Antibody Fv against a cyanobacterial CopG-domain protein

The starting design was an antibody Fv that sat across a helix and the following loop of its target, a ribbon-helix-helix CopG domain-containing protein from Cyanophyceae. All structures were modeled, and every binding effect is a prediction drawn from them.

Target: MRHKQITVRLDAKLYGQLQRWQVQQGCSSLSEAIRRLLQQSLQPTEMTCPTVLQRLSTLEQQVAALERQLRPPQPTLETLTIPELERLNRPQLVALARDLGIYSYKLNNPALRQAIWAAKQAIYGQGQQ

Starting design: VH: EVQLVQSGAEVKKPGASVKVSCKASGYTFTLGNIYWVRQAPGQGLEWIGEIILLYDERNFNEKFKSRATLTVDTSTSTAYLELSSLRSEDTAVYYCARTRLDVYWGQGTLVTVSS VL: DIQMTQSPSSLSASVGDRVTITCKASQNVYEFLAWFQQKPGKAPKGLIRSANILHSGVPSRFSGSGSGTDFTLTISSLQPEDFATYYCQQTYEHPLTFGQGTKVEIK

Modelled complex:
């Protein structure tokens, strides 16, 4: 017999993960799943590592996009009302102030709101367009 | 329309200073910023610093902080970048720009530093 | 300083191609990312602010996506006037650093 055999113990969590991977990959046995995993891990990294890193980057982008979809859209500056402005948190105020070229890290939120409102009125307000 | 019009090209010797102007029109100059970027021949863009006019606040790239001076004249809606102790590696096109939702750029000012 | 790394450094494409340019920040810049277009001998032109908001007058074939550290500029159908160098810039933290640029050339 030219094959070598080893025996390892897997905790229940890892065993379950292996079983799910086996099903996902269509392997007929756990031994086949283990052999495929070892072959993938021991082959040149170009076939395994770049794909994993690319997948992680894609997933991170998808998570960020979903997080953006789940929060309320930022109001557009043109339609912004005083009640809406007062509800904005600091990251939202900073984003608006940076877009307006008036951000300073020295300003607290009330001061940022005042500056954003003044700039909005200068762009869209009565008497200025 | 928004316009940023910069002063003309300059040729300087090492150790000299240069002062580039950027005249703004078409918007409320004091409710915004002016920032400065340079581009050496065949190279990318490098941020120098900004003035936030509403607060008279200046922020600099540390690389330039000891040599760069940012000033404004609100009566003429003009911003100035002065760069002192010039070296040959300061040869670049210098741009002013402003952020007010859209970003608008001046046409650029070539500063050549050569002996 | 926050390092901005663009990929690829250059690419060749034909009119009508879909072009994708990526920009990676060395640390989280949230959505504070801008994209610019520059043609030879011209000043840069603003394309996108806040990662995905088009500047006025920018054609809808341009789009931006991403947040945090990974950002993408996409041109859905490349036009002759789109051959240029494209730069990303983080606008989160001073100094406001640019990527090294991506040159899009005609194939």
């Amino acid at each position: 017999m030219r094959h070598k055999q080893i025996t390892v113990r897997l905790d229940a969590k890892l065993y379950g993960q292996l079983q799910r991977w086996q099903v996902q990959q269509g392997c007929s046995s756990l031994s086949e799943a283990i052999r495929r995993l070892l072959q993938q891990s021991l082959q040149p990294t170009e076939m395994t590592c770049p794909t994993v890193l690319q997948r992680l980057s894609t997933l991170e982008q998808q998570v960020a996009a979903l997080e953006r979809q789940l929060r309320p859209p930022q109001p557009t500056l043109e339609t912004l009302t005083i009640p809406e402005l007062e509800r904005l948190n600091r990251p939202q105020l900073v984003a608006l102030a940076r877009d307006l070229g008036i951000y300073s890290y020295k300003l607290n939120n009330p001061a940022l709101r005042q500056a954003i409102w003044a700039a909005k009125q200068a762009i869209y307000g009565q008497g200025q367009q | 329309e928004v316009q940023l019009v910069q002063s003309g090209a300059e040729v300087k010797k090492p150790g000299a200073s240069v002062k580039v102007s950027c005249k703004a029109s078409g918007y409320t100059f004091t409710l915004g910023n002016i920032y400065w970027v340079r581009q050496a021949p065949g190279q990318g863009l490098e941020w120098i610093g900004e003035i936030i006019l509403l607060y008279d606040e200046r922020n600099f790239n540390e690389k330039f902080k000891s040599r760069a001076t940012l000033t404004v004249d609100t009566s003429t809606s003009t911003a100035y970048l002065e760069l002192s102790s010039l070296r040959s590696e300061d040869t670049a096109v210098y741009y002013c720009a402003r952020t007010r939702l859209d970003v608008y750029w001046g046409q650029g000012t070539l500063v050549t530093v050569s002996s | 300083d926050i390092q901005m790394t663009q990929s690829p450094s250059s690419l060749s494409a034909s009119v009508g191609d879909r072009v994708t340019i990526t920009c990676k920040a060395s640390q989280n810049v949230y959505e504070f990312l801008a994209w610019f277009q520059q043609k030879p001998g011209k000043a840069p032109k603003g394309l996108i602010r806040s990662a995905n908001i088009l500047h006025s007058g920018v054609p809808s074939r341009f789009s931006g996506s991403g947040s945090g550290t990974d950002f993408t500029l996409t041109i859905s159908s490349l036009q002759p006037e789109d051959f240029a160098t494209y730069y990303c810039q983080q606008t989160y933290e001073h100094p406001l650093t640019f990527g090294q640029g991506t040159k899009v050339e005609i194939k």

Heavy and light chain residues carry H: and L:, target residues have no prefix, and numbering is sequential along each chain. The light chain covered Val94, Ala95, Arg98 and Asp99. CDR-H3 made backbone hydrogen bonds with Asp99 and Gly101, while CDR-H2 lay along Ile102, Ser104 and Leu107. Each mutant was built on the best design so far, called the reference.

1. H:Thr99 to Asn and H:Leu101 to Thr altered both of those backbone-bonded CDR-H3 residues; the leucine also touched Leu77 and Leu100. Predicted binding vs. the reference: far weaker. No reliable pose emerged, possibly because the more polar pair suited this partly hydrophobic patch poorly.

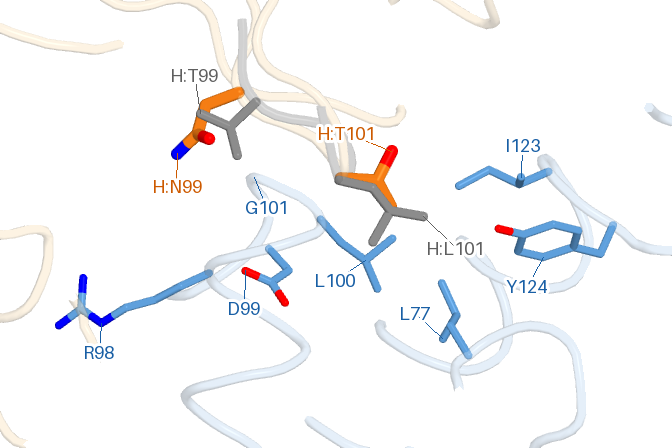
H:Thr99 to Asn and H:Leu101 to Thr (old gray, new orange), overlaid on the earlier pose near target Asp99, Leu100 and Gly101 (blue). The close-ups each come from a single predicted structure, whose polar contacts are dashed; some don't hold up in repeat predictions, and the text doesn't count them.

2. H:Thr28 to Gln changed a residue grazing Ala122 and Gln128, and H:Leu101 to Trp enlarged the Leu77 and Leu100 contact. Against the reference, the mutant lost heavily on predicted affinity. It could not be placed with confidence; the indole may have been too bulky.

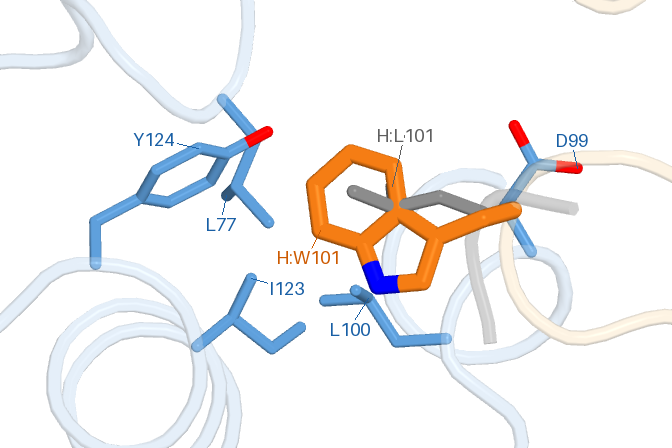
H:Leu101 to Trp, with Leu77, Asp99 and Leu100.

3. H:Leu54 to Val and H:Arg100 to Leu replaced contacts with Ala115 and Ile123, respectively. The mutant's predicted affinity increased, and it became the reference. H:Val54 met Ile102, H:Leu100 lay against both Leu100 and Ile123, and H:Leu31 reached Ala122. Better hydrophobic packing probably helped.

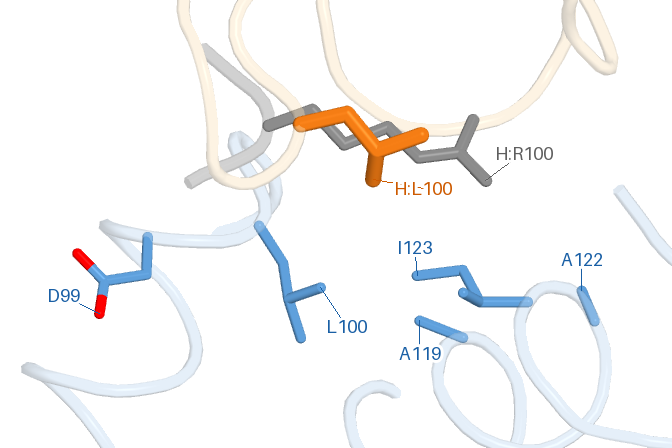
H:Arg100 to Leu, with Leu100 and Ile123.

4. H:Leu31 to Arg, H:Asn33 to Ser and L:Thr91 to Ser changed residues touching Ala122, Gly101 and Arg98, respectively. Modeled binding vs. the reference: weaker. Those contacts survived and L:Tyr30 gained Pro91, but neighbors lost packing against Gly101, Ile123 and Arg98, which may account for the drop.

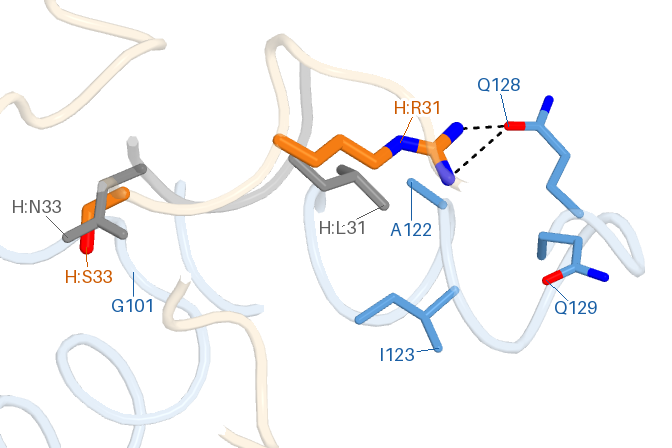
H:Leu31 to Arg and H:Asn33 to Ser, with Ala122 and Gly101.

5. H:Leu31 to Arg, at the Ala122 contact, came with L:Glu31 to Arg, where the glutamate brushed Arg71 and Ala95. The mutant lost to the reference by a wide margin on predicted affinity. With no dependable pose, there were no contacts to explain why.

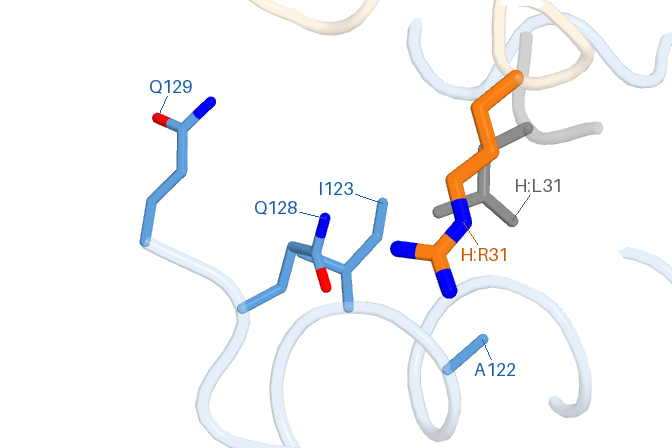
H:Leu31 to Arg, with Ala122 and Ile123.

6. H:Leu31 to Arg, beside Ala122, was combined with H:Ile52 to Val, against Ile102, and L:Phe32 to Val, against Ala95 and Arg98. Predicted affinity increased, making this the reference. All three kept their partners as the pose shifted. H:Glu50 gained a salt bridge to Arg98, H:Thr99 met Asp99 and L:Tyr30 met Pro91, while L:Tyr92 lost its backbone bond to Arg98. The smaller valines may have let the Fv settle differently.

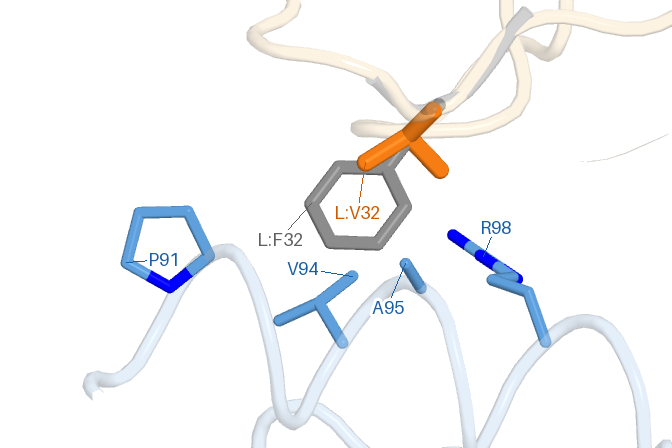
L:Phe32 to Val near Ala95 and Arg98, with the old binder overlaid on the new pose.

7. L:Tyr92 to Gly removed a ring resting on Val94, and L:Glu93 to Asp shortened a residue skimming Arg98. Expected binding vs. the reference: far weaker. L:Gly92 only grazed Arg98, L:Asp93 made no lasting contact, and packing elsewhere against Ile102, Asp99 and Arg98 disappeared. Losing the ring and loosening CDR-L3 plausibly unsettled the interface.

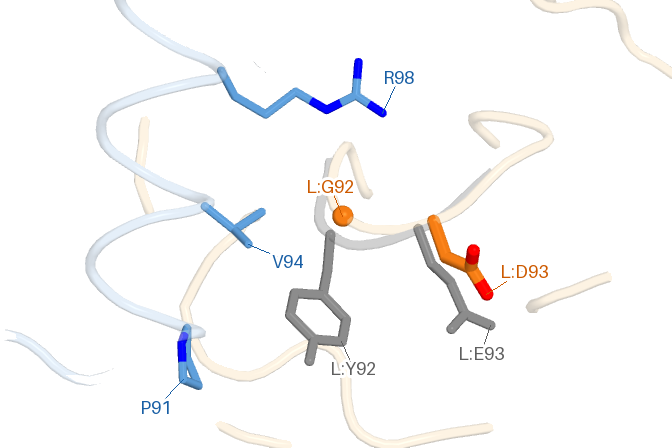
L:Tyr92 to Gly and L:Glu93 to Asp, with Val94 and Arg98.

8. L:Tyr30 to Leu changed the Pro91 contact, L:Asn52 to Met a residue without a steady partner, and L:Glu93 to Gly one brushing Arg98. Against the reference, the mutant lost on predicted affinity. The edited positions made much the same contacts; L:Tyr92 regained its Arg98 bond while L:Leu96 left Arg98. These changes offered no clear explanation.

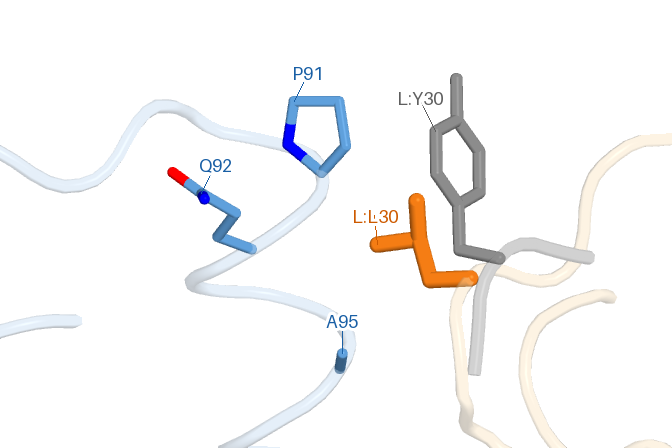
L:Tyr30 to Leu near Pro91, with the old binder overlaid on the new pose.

9. H:Val54 to Ala trimmed an Ile102 contact, and L:Arg49 to Phe replaced a framework residue salt-bridged to Asp99. The mutant's computed affinity decreased. H:Ala54 scarcely reached Ile102, H:Arg31 left Ala122, and L:Phe49 touched Asp99 but could not pair with its charge. Either the thinner packing or the missing bridge could have been responsible.

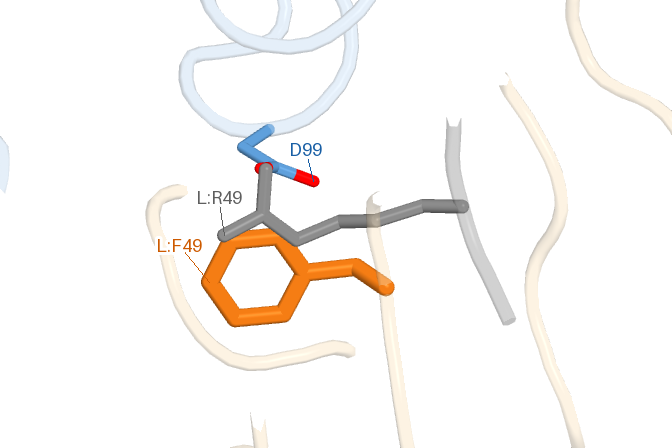
L:Arg49 to Phe, with Asp99.

10. H:Tyr55 to Gln replaced a ring that hydrogen-bonded to the Ile102 backbone and lay against Ile102, Ser104 and Leu107; L:Tyr30 to Ala cut back the Pro91 contact. Predicted binding vs. the reference: equivalent, so the reference stayed. H:Gln55 kept the hydrogen bond and the Ser104 contact, while L:Ala30 just brushed Pro91. The bond seemed to matter more than either ring.

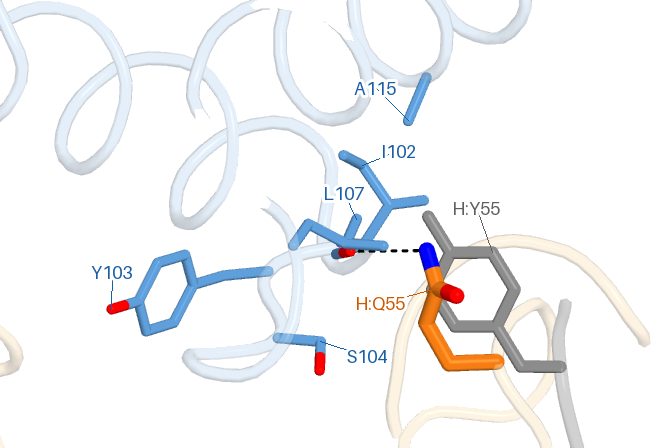
H:Tyr55 to Gln, with Ile102, Ser104 and Leu107.

11. H:Tyr55 to Gly removed the side chain bonded to Ile102, H:Leu100 to Ser shrank the Leu100 and Ile123 contact, and L:Ser50 to Ile replaced a hydroxyl bonded to Asp99. Against the reference, the mutant lost badly on modeled affinity. The pose moved, H:Gly55 held nothing, H:Ser100 made only glancing contacts, and L:Ile50 touched Ala95 and Asp99 without bonding. New contacts with Tyr105 and Tyr124 apparently could not offset these losses.

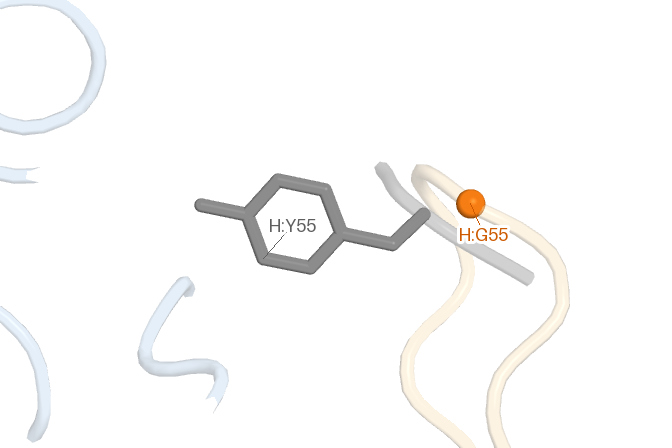
H:Tyr55 to Gly, with the old binder overlaid on the new pose and no target residue close enough to draw.

12. H:Tyr55 to Met again changed the Ile102 partner, while L:Thr91 to Ser and L:Leu96 to Glu changed two residues against Arg98. Predicted affinity decreased. H:Met55 touched only Leu107, and L:Ser91 kept just its backbone bond. L:Glu96 formed a salt bridge with Arg98, but this seemingly did not make up for the lost packing and Ile102 hydrogen bond.

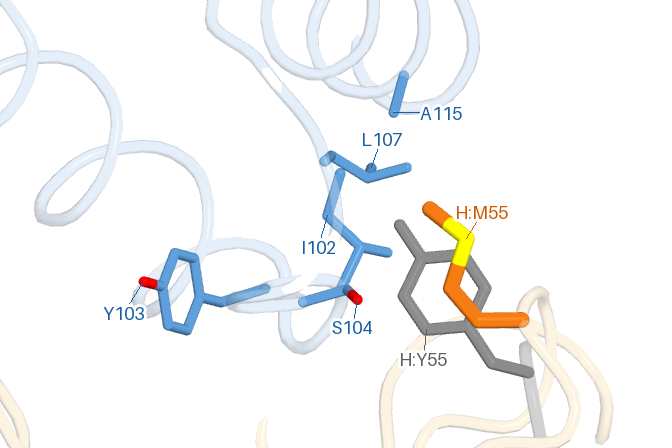
H:Tyr55 to Met, with Ile102 and Leu107.

13. H:Leu100 to Glu put a charge beside Leu100 and Ile123, and L:Ser50 to Ala removed the hydroxyl bonded to Asp99. Computed binding vs. the reference: equivalent, and neither edit was kept. H:Glu100 still lay against Ile123, probably through its methylenes. L:Ala50 only skimmed Asp99, suggesting that hydrogen bond was dispensable.

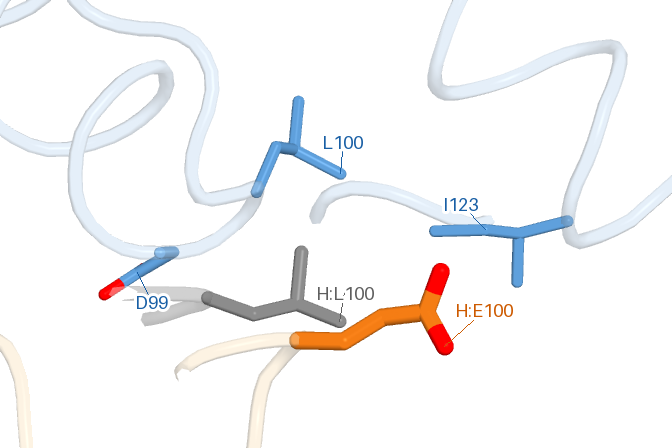
H:Leu100 to Glu, with Leu100 and Ile123.

14. H:Asn33 to Ser and L:Thr91 to Ser altered contacts with Gly101 and Arg98; L:Glu31 to Arg and L:Asn52 to Thr changed residues with no steady partner. The mutant won on predicted affinity and became the reference. H:Ser33 added a hydrogen bond to the Gly101 backbone, a plausible source of the gain. L:Ser91 held Arg98, L:Arg31 grazed Ala95, and L:Thr52 stayed clear. Three of these edits had appeared in mutants 4 and 5, so context evidently mattered.

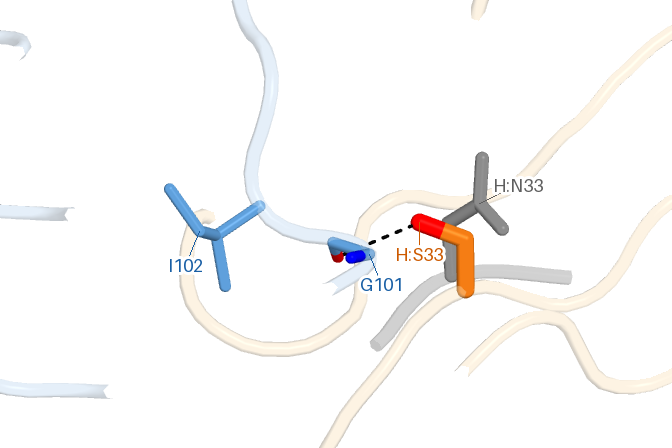
H:Asn33 to Ser, with Gly101 and Ile102.

15. H:Tyr35 to Trp and L:His94 to Ala replaced two hydrogen-bond partners of Arg98, and H:Leu101 to Val shortened a residue against Asp99 and Ile123. Predicted affinity was maintained, leaving the reference unchanged. Both Arg98 bonds vanished, and H:Val101 kept only its backbone bond to Asp99. Arg98 perhaps had enough other partners.

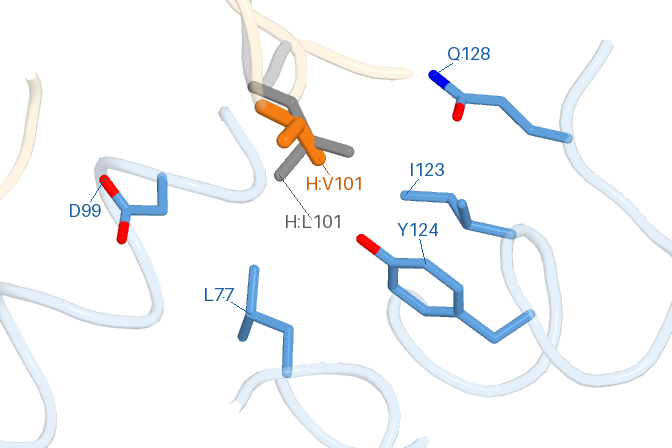
H:Leu101 to Val, with Asp99 and Ile123.

16. H:Tyr27 to Gly changed a residue off the interface. It came with H:Val52 to Pro at Ile102, H:Leu100 to Asp at Leu100 and Ile123, and L:Tyr92 to Asn at Pro91 and Val94. Predicted binding vs. the reference: far weaker. Those three contacts faded, and H:Ser33 lost its Gly101 bond. Aspartate, shorter than glutamate, probably packed poorly and brought its charge near Asp99, while glycine and proline may have distorted the loops.

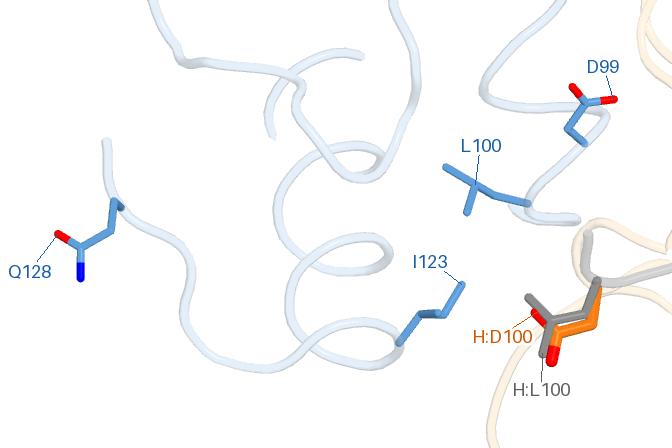
H:Leu100 to Asp, with Asp99, Leu100 and Ile123.

17. H:Arg31 to Lys changed the Ala122 contact, L:Tyr30 to Glu the Pro91 contact, and L:Arg49 to Glu the salt bridge to Asp99. Against the reference, the mutant lost heavily on expected affinity. L:Glu30 still touched Pro91, but H:Lys31 hardly reached Ala122 and the H:Ser33 bond disappeared. L:Glu49 sat close to Asp99, making charge repulsion a likely contributor.

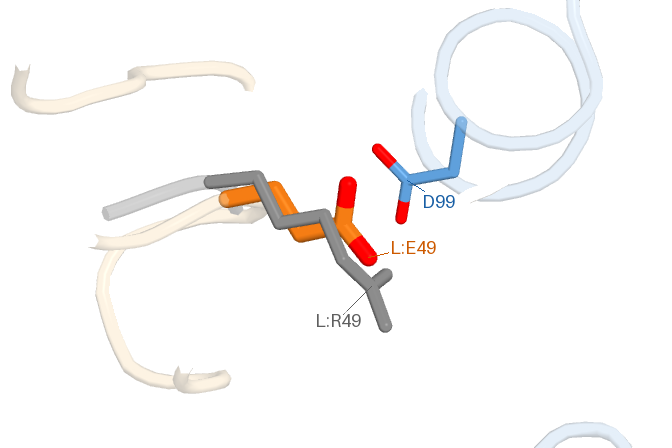
L:Arg49 to Glu, with Asp99.

Mutant 14 was the best overall, carrying the edits of mutants 3, 6 and 14. It had a confidently modeled interface and was predicted to bind far better than the start.

Final design: VH: EVQLVQSGAEVKKPGASVKVSCKASGYTFTRGSIYWVRQAPGQGLEWIGEIVLVYDERNFNEKFKSRATLTVDTSTSTAYLELSSLRSEDTAVYYCARTLLDVYWGQGTLVTVSS VL: DIQMTQSPSSLSASVGDRVTITCKASQNVYRVLAWFQQKPGKAPKGLIRSATILHSGVPSRFSGSGSGTDFTLTISSLQPEDFATYYCQQSYEHPLTFGQGTKVEIK

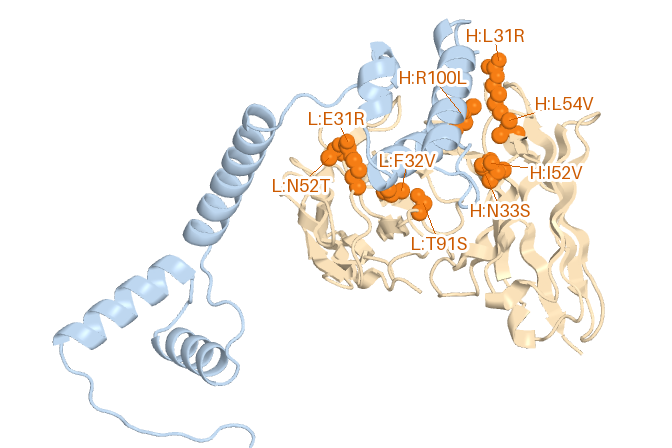
The final complex, target pale blue and binder pale orange, with side chains differing from the start as orange spheres.

The predictions favored a binder centered on Arg98 through Ile102, though edits always came in groups, so individual preferences were inferred. The charged pair suited opposite charges: H:Glu50 for Arg98 and L:Arg49 for Asp99. The loop's backbone suited hydrogen-bonding side chains, with H:Ser33 at Gly101 and tyrosine or glutamine at H:55 for Ile102. Modest aliphatic residues fitted H:52, H:54, H:101 and L:32. H:100 favored leucine, or tolerated glutamate, both long enough to lie against Ile123, and L:Tyr92 covered Val94. The predictions argued against an acid at L:49, tryptophan at H:101, more polar residues at H:99 and H:101 together, short polar residues at H:100, and giving up the L:92 ring or the H:55 hydrogen bond.